Editing a nanobody against a stage 0 sporulation protein A homolog from Blautia

Target sequence, which may be one domain of the protein: MLHIALCDDNPASIEILEKYFDILNDSTIDYDVYFSAEELYRYKLNNELTYDIYILDIEMQGMNGLELAKTIRTNEPNALIIFLTSYSEYVFDVFEVITDVRI

Starting nanobody, the binder: QVQLVESGGGLVQAEGSLRLSCLVSGDTIENEMMGWYRQAPGKQREFVARIYRLGSINYADSVRGRFTISKDNSKKTLYLQMGSLQPEDTAVYYCRLRYRPAYWGQGTQVTVSS

Folding the sequences together gives this model.
């Protein structure tokens, strides 16, 4: 069971990822959606959550994805962190990585 | 907290129509991905229809052209208009909202008699 966090302040970027997860149609993968780094960090602390994979946009209002990744890495040295830009052509590469992590 | 309540199910004859509703109580519905799933006895839950955050829509092939999904944000309600119903559409229909965690309704029974 892989638990994935998606974090991007652009709903269009999130919708693209959601559509790719729907194409995968894998019941052993689950994901949660966050629209800001602060929202993800707050929810993690309040619920004592960790994820196997973090898919983070870099350019977010407030705390950016690089700052968020550093914060996550402090307590989660082995988490897989994948950075996405606004370039949708890289989404296929991300899903290849996700399927390879399934072991 | 978010709660989903489905309604509008029932018994209908083949070729009939039903409209399902899913009332969302709680904080958000505007940009959340929502959808309908169904589970027939002895089968796995299967996708029926989905409306994405920006309004694009996808249907399962088995219902395309017969079912219409829509959302009314002012009423916090997701709809499924079902037409040309067939006995194989008999199932418990579930509303789903993709949030944290994903939320499911308790389901509404649809039974299509021949």
């Amino acid at each position: 069971m892989l638990h994935i966090a998606l974090c991007d302040d652009n709903p269009a970027s999130i919708e693209i990822l959601e559509k790719y997860f729907d194409i995968l149609n894998d019941s052993t993968i689950d994901y949660d959606v966050y629209f800001s780094a602060e929202e993800l960090y707050r929810y993690k602390l309040n619920n004592e959550l960790t994820y196997d994979i973090y898919i983070l946009d870099i350019e977010m209002q407030g705390m950016n994805g690089l700052e968020l990744a550093k914060t996550i890495r402090t307590n989660e040295p082995n988490a897989l962190i994948i950075f996405l830009t606004s370039y949708s052509e890289y989404v296929f590469d991300v899903f290849e990585v996700i399927t390879d992590v399934r072991i | 907290q978010v709660q989903l309540v489905e309604s509008g199910g029932g018994l209908v004859q083949a070729e009939g129509s039903l409209r399902l509703s899913c009332l969302v109580s709680g904080d958000t519905i505007e940009n959340e991905m929502m959808g309908w799933y169904r589970q027939a006895p002895g089968k796995q839950r299967e996708f029926v229809a989905r409306i994405y955050r920006l309004g694009s829509i996808n249907y399962a092939d088995s219902v395309r052209g017969r079912f219409t999904i829509s959302k009314d944000n002012s009423k916090k309600t997701l709809y499924l208009q079902m037409g040309s119903l067939q006995p194989e559409d008999t199932a418990v229909y579930y509303c789903r909202l993709r949030y944290r965690p994903a939320y499911w309704g308790q389901g509404t029974q649809v039974t299509v008699s021949s």

The site on the target spans a helical face bearing P11, A12, E15, E18, K19, D22 and I23, a loop with N25 and S27, a strand from D30 to Y34, and F35, E39 and Y43 beyond it. It is largely acidic, with aromatic side chains among the charges. The starting binder meets the helical face mainly with its CDR2 loop and the strand with CDR3. Residues are numbered sequentially along each chain, not by an antibody scheme.

All structures and binding changes here are computed predictions rather than experimental observations. Every edit is to the binder, and each trial is compared with the template, the best design up to that point.

Trial 1. What does S56G+R100K, in CDR2 and CDR3, do to the starting design?

Result: It is expected to hurt. Binder S56 hydrogen-bonds to target E15 and K19, which glycine has no hydroxyl to do. Binder R100 lies against target D32, Y34, E39 and Y43, forming a salt bridge with E39 and a hydrogen bond to the V33 backbone. Lysine keeps the charge, but the variant cannot be placed reliably, so its contacts are unknown.

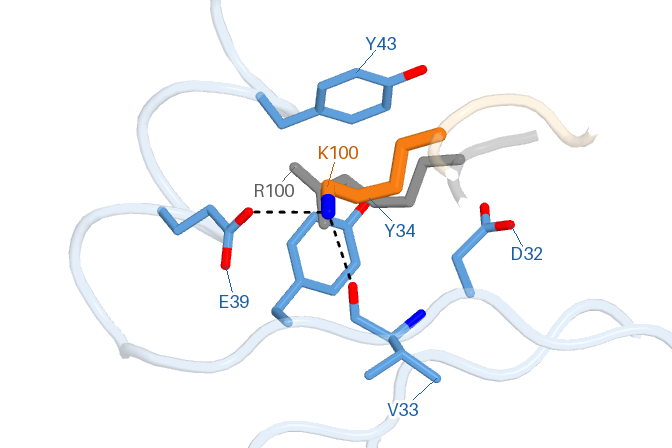
R100K with target D32, V33, Y34, E39 and Y43; in close-ups the old side chain is gray, the new one orange and the target blue. Only one of the repeated predictions is pictured each time, with dashes for its possible hydrogen bonds; the discussion ignores those that don't recur across predictions.

Trial 2. How does R50H+R98M, also in CDR2 and CDR3, fare?

Result: The calculation strongly disfavors it. Binder R50 forms a salt bridge with target D22, while binder R98 pairs with target D30, rests on Y31 and hydrogen-bonds to its backbone. Histidine is mostly neutral, and methionine has neither the charge nor the hydrogen-bond donors. No dependable pose emerges, and the two effects cannot be separated.

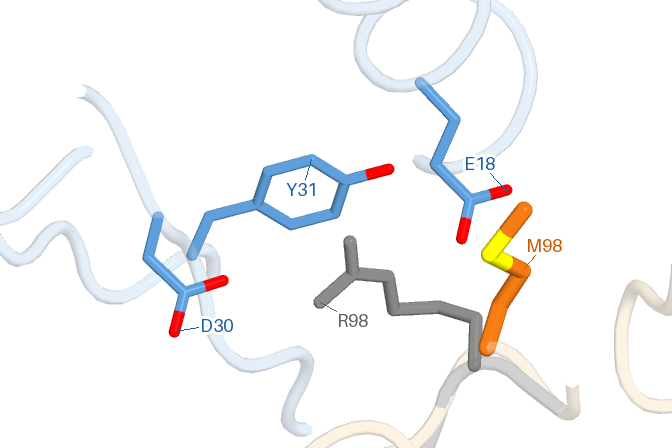
R98M laid onto the earlier design's pose, with target E18, D30 and Y31.

Trial 3. What happens with R50G+R100K?

Result: This pair is expected to help, and it becomes the template. Binder K100 keeps arginine's links to target E39, Y34, Y43 and the V33 backbone. G50 gives up the salt bridge to target D22, and binder Y52 and L54 lose packing against target D22 and E15, respectively. In exchange, the binder's framework engages: Y37 hydrogen-bonds to target D22, F47 settles against it, and Q44 bonds to the target's N25 backbone. Removing a bulky arginine may let that face approach, though neither edit is tested alone.

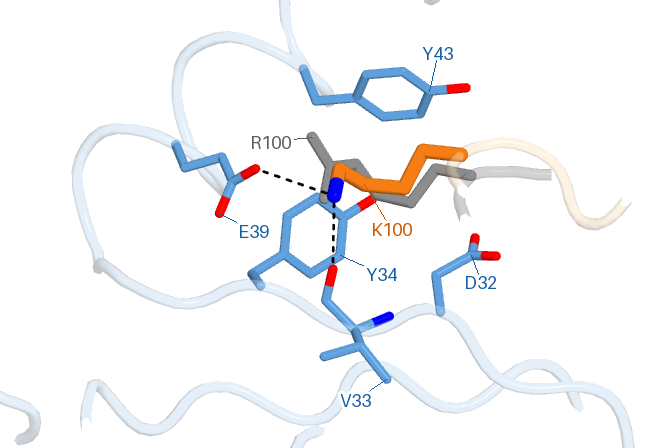
R100K with target D32, V33, Y34, E39 and Y43.

Trial 4. Does M34L+S56G, in CDR1 and CDR2, help or hurt the new template?

Result: It is disfavored by the calculation. Binder position 34 has no lasting contact with the target in either form, while G56 only grazes target E15 and K19, where serine made hydrogen bonds. Binder Y52 regains packing on target D22, but binder Q44 and F47 let go of target N25 and I23. With trial 1, this suggests that the serine hydroxyl is useful.

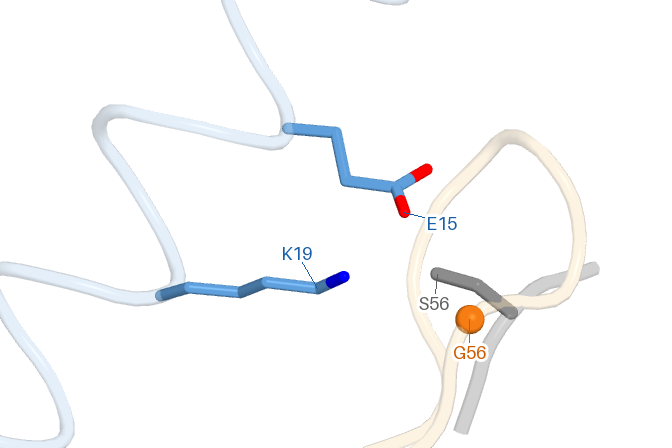
S56G with target E15 and K19.

Trial 5. What comes of R98F+K100A, both in CDR3?

Result: The pair is expected to hurt badly, and its pose is uncertain. Binder R98 hydrogen-bonds to both the side chain and backbone of target Y31; phenylalanine can do neither. Alanine is too short to reach target Y34 and Y43 as K100 does, and has no charge for E39. The acidic surface probably needs these positive, hydrogen-bonding groups.

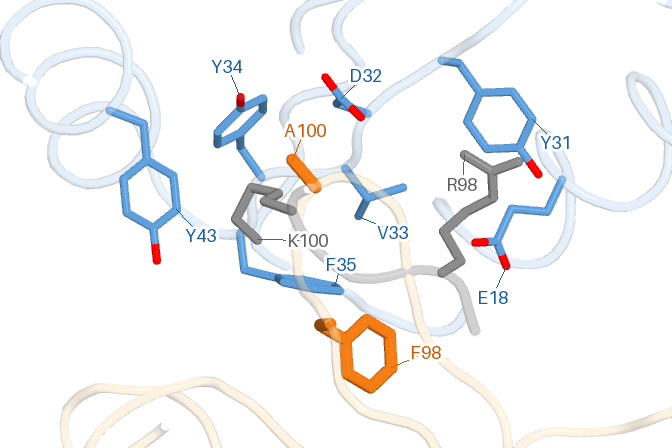
R98F+K100A with target E18, Y31, D32, V33, Y34, F35 and Y43.

Trial 6. How does the template take R53K+Y99Q, in CDR2 and CDR3?

Result: It is heavily disfavored, with no trustworthy pose. Binder R53 pairs with target E18 and lies against F35, whereas binder Y99 merely brushes target D32. Lysine retains the charge but lacks arginine's flat guanidinium group, which suits an aromatic neighbor. That may matter, or Y99 may support its own loop; the contacts do not decide.

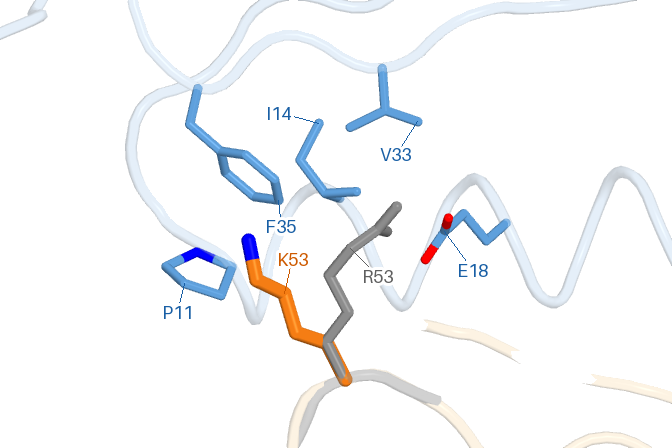
R53K laid onto the earlier design's pose, with target P11, I14, E18, V33 and F35.

Trial 7. What is the effect of S56G+R98D?

Result: The calculation disfavors it by a wide margin and finds no convincing pose. Beyond removing the hydroxyl at binder position 56, it replaces the arginine that bonds to target Y31 with a short acid. Repulsion from nearby target D30 and D32 plausibly adds to the cost.

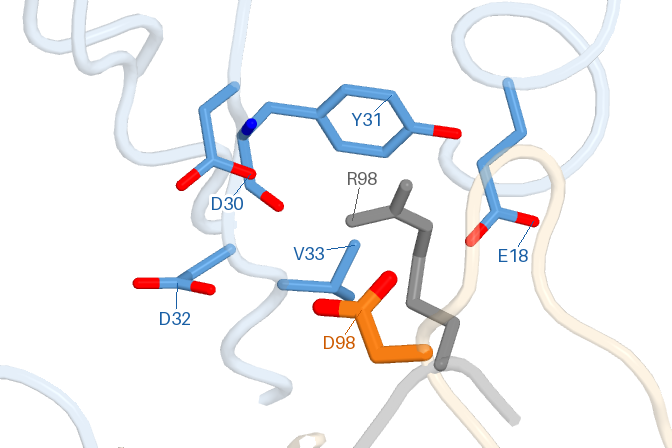
R98D with target E18, D30, Y31, D32 and V33.

Trial 8. What about R53Y+K100F, which puts an aromatic ring in both CDR2 and CDR3?

Result: It is expected to hurt greatly. Rings could in principle pack against target F35, Y34 and Y43, but they cannot replace the salt bridges from binder R53 to target E18 and from binder K100 to target E39. The pose is unresolved, so the lost charge is only a likely explanation.

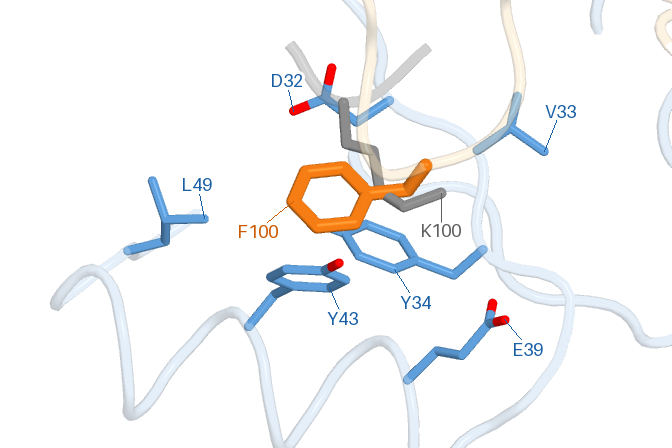
K100F with target D32, V33, Y34, E39, Y43 and L49.

Trial 9. Which way does Y52F+N58R, on the CDR2 side, move the prediction?

Result: The pair is strongly disfavored and cannot be positioned with confidence. Binder Y52 lies across target E15, E18 and K19 and hydrogen-bonds to D22. Phenylalanine keeps the ring but drops the hydroxyl. Binder N58 sits at the fringe of target K19 and I23, where arginine might crowd the helix or repel the lysine. Either edit could be responsible.

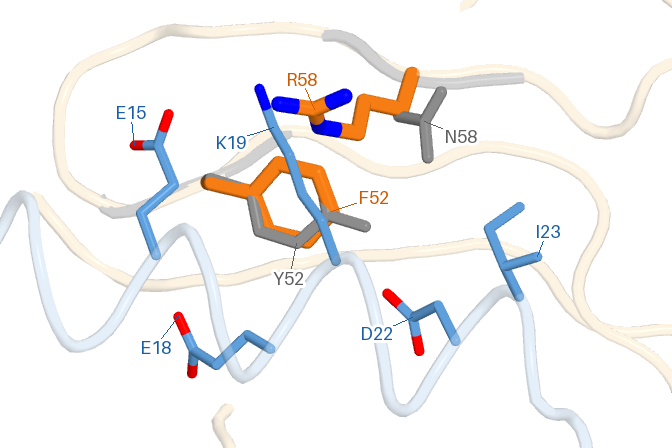
Y52F+N58R laid onto the earlier design's pose, with target E15, E18, K19, D22 and I23.

Trial 10. How does S56Y+K100Y perform?

Result: It is expected to hurt a great deal, and no reliable pose is found. Tyrosine keeps a hydroxyl at binder position 56, but holds it much farther out than the serine that reaches target E15 and K19. At binder position 100 it removes the charge paired with target E39, as alanine and phenylalanine did.

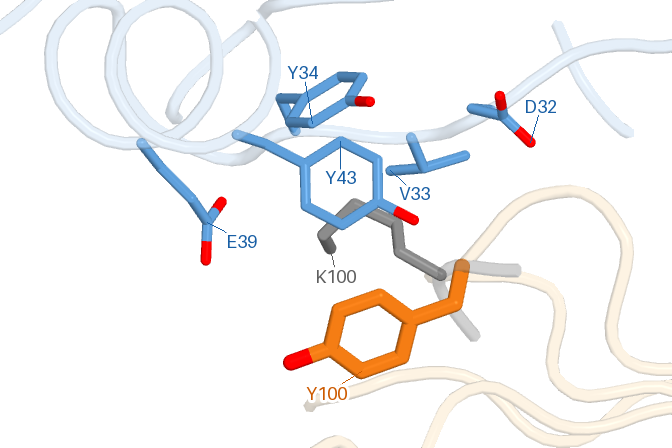
K100Y with target D32, V33, Y34, E39 and Y43.

Trial 11. What follows from Y52R+R53Y, which swaps two CDR2 neighbors?

Result: The calculation sharply disfavors the swap, leaving its pose in doubt. Composition and net charge are unchanged, so placement appears to matter. The binder's ring leaves its seat across target E15, E18 and K19, and its arginine leaves the position that serves E18 and F35.

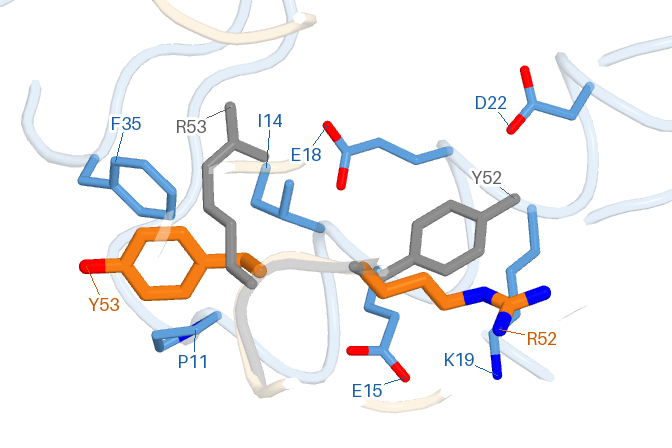
Y52R+R53Y laid onto the earlier design's pose, with target P11, I14, E15, E18, K19, D22 and F35.

Trial 12. What does Y52D+L54Y do within the same loop?

Result: It is expected to hurt severely, with no settled pose. Aspartate at binder position 52 removes the ring and would face target E15, E18 and D22, all of like charge. Binder L54 rests against the small nonpolar patch of target P11 and A12, where tyrosine may fit poorly.

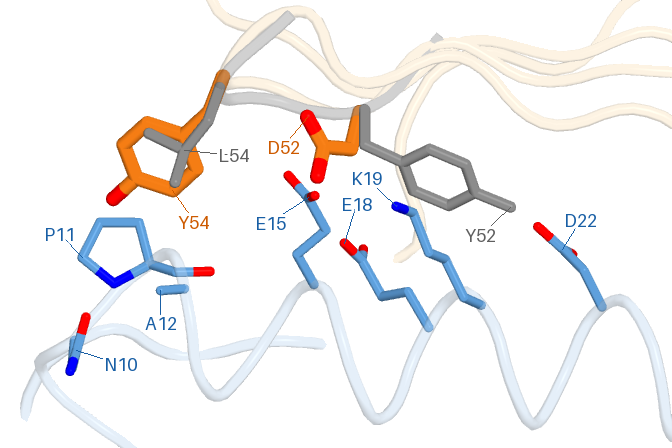
Y52D+L54Y laid onto the earlier design's pose, with target N10, P11, A12, E15, E18, K19 and D22.

Trial 13. How does Y52G+R98T compare with the template?

Result: It is far less favored, and its placement is uncertain. Glycine removes the binder side chain that spans the target helix and bonds to D22. Threonine is polar, but probably too short to reach target Y31 as binder R98 does. Both parts of the interface thus stand to lose a hold.

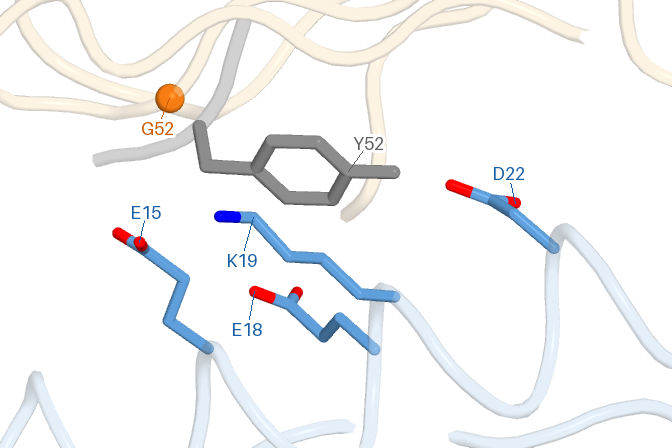
Y52G laid onto the earlier design's pose, with target E15, E18, K19 and D22.

Trial 14. What is the outcome of E32V+N58S, on the CDR1 and CDR2 sides?

Result: The calculation favors it, and it becomes the template, retaining R50G+R100K. Binder S58 nestles against target I23, which asparagine only skimmed. Binder position 32 makes no persistent contact before or after, though removing an acid may ease the approach to an acidic target. Target D22 gains packing from binder Y52 and a salt bridge from binder R98. Meanwhile binder Y37, Q44 and F47 lose links to target D22, N25 and I23, respectively. The gain cannot be assigned to either edit alone.

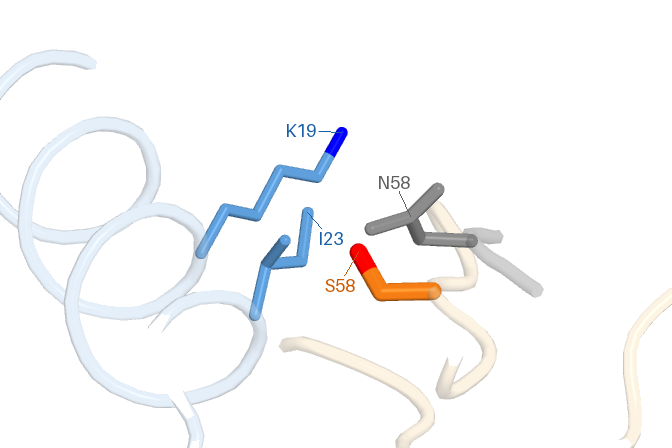
N58S with target K19 and I23.

Trial 15. How does this template respond to L54F+R96F, in CDR2 and CDR3?

Result: The pair is expected to hurt substantially. Binder F54 still covers target P11 and A12, but leucine's backbone hydrogen bond to target E15 is gone. Binder F96 loses arginine's salt bridge to target D30 and finds no replacement. Binder R98 also releases target D30 and the Y31 backbone, suggesting that the grip on the strand loosens as a whole.

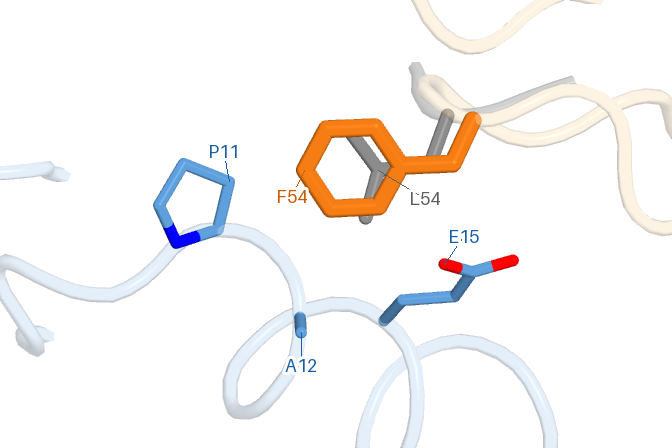
L54F with target P11, A12 and E15.

Trial 16. What happens to the design with G55L+S56N in CDR2?

Result: It is strongly disfavored, without a credible pose. Binder G55 has no regular contact with the target, but glycine permits backbone turns that leucine resists. A reshaped loop, or asparagine's different reach, could disrupt the hydrogen bonds from binder position 56 to target E15 and K19.

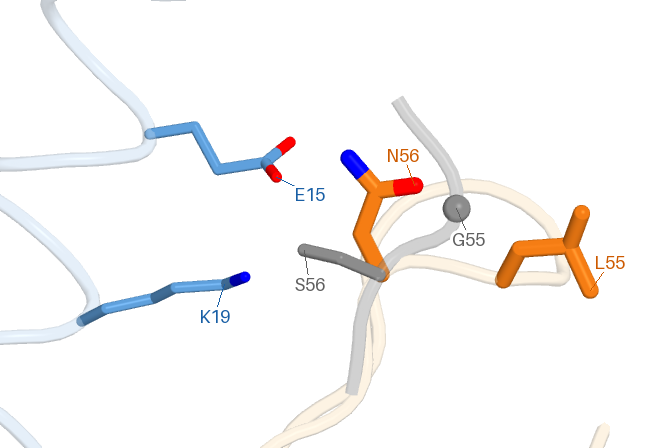
G55L+S56N laid onto the earlier design's pose, with target E15 and K19.

Trial 17. Does Y52E+L54I help or hurt?

Result: It is expected to hurt by a large margin, and the pose is again unclear. Like aspartate, glutamate trades the ring of binder Y52 for a negative charge among target E15, E18 and D22. Isoleucine stays nonpolar beside target P11 and A12 but branches closer to the backbone; its own effect is unknown.

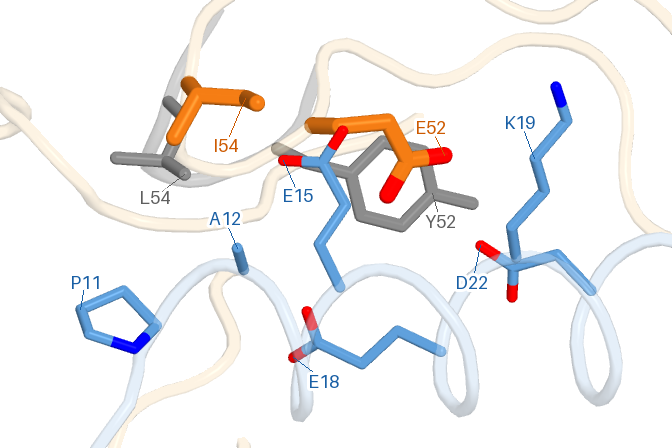
Y52E+L54I with target P11, A12, E15, E18, K19 and D22.

Trial 18. What does S56E+P101Q, in CDR2 and CDR3, change?

Result: The calculation rates it about even, so the template stays. Binder E56 forms a salt bridge with target K19 but sits close to the like charge of E15. Binder position 101 remains peripheral, near target Y43. Binder M33 and Y37 gain contacts with target E18 and D22, respectively, while the salt bridges of binder R96 and R98 disappear. Gains and losses appear to cancel.

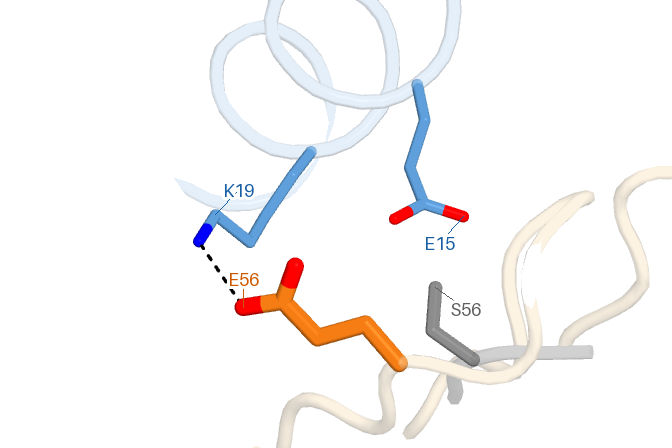
S56E with target E15 and K19.

The best design overall is the template from trial 14, carrying E32V+R50G+N58S+R100K. It is strongly favored over the start, although its predicted interface is only moderately confident.

Final sequence: QVQLVESGGGLVQAEGSLRLSCLVSGDTIENVMMGWYRQAPGKQREFVAGIYRLGSISYADSVRGRFTISKDNSKKTLYLQMGSLQPEDTAVYYCRLRYKPAYWGQGTQVTVSS

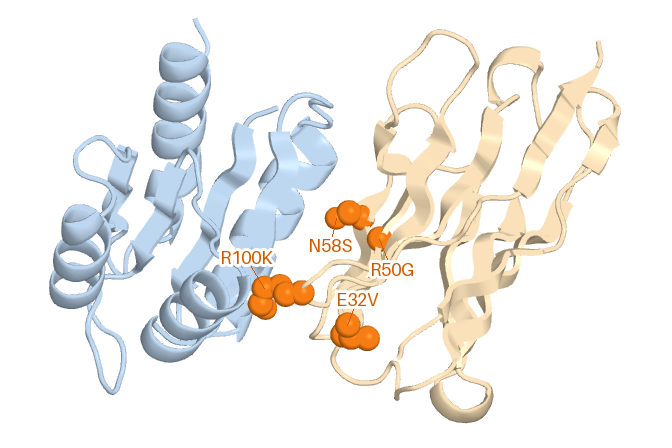
The whole final complex, with the target pale blue, the binder pale orange and side chains that differ from the start as orange spheres.

What does this target want from a binder? Along the strand and beside it, the predictions favor long, positive CDR3 side chains: R96 for target D30, R98 for target D22, D30 and Y31, and lysine or arginine at 100 for target E39, the V33 backbone, Y34 and Y43.

On the helical face, they favor the ring and hydroxyl of binder Y52 across target E15, E18, K19 and D22, with R53 against target F35 and L54 over target P11 and A12. Binder position 56 seems to need a polar partner for target K19: serine serves, and glutamate is tolerated alongside P101Q. Small residues at binder positions 50 and 58 accompany the gains, as does removing the acid at 32. Framework Q44 and F47 extend the interface to target S27, N25 and D22.

The predictions argue against neutralizing the CDR3 charges, replacing Y52 or R53, removing the side chain at 56, or adding bulk at 54, 55 and 58. Because every edit comes paired with another, these preferences are inferences, firmest where several different pairs agree.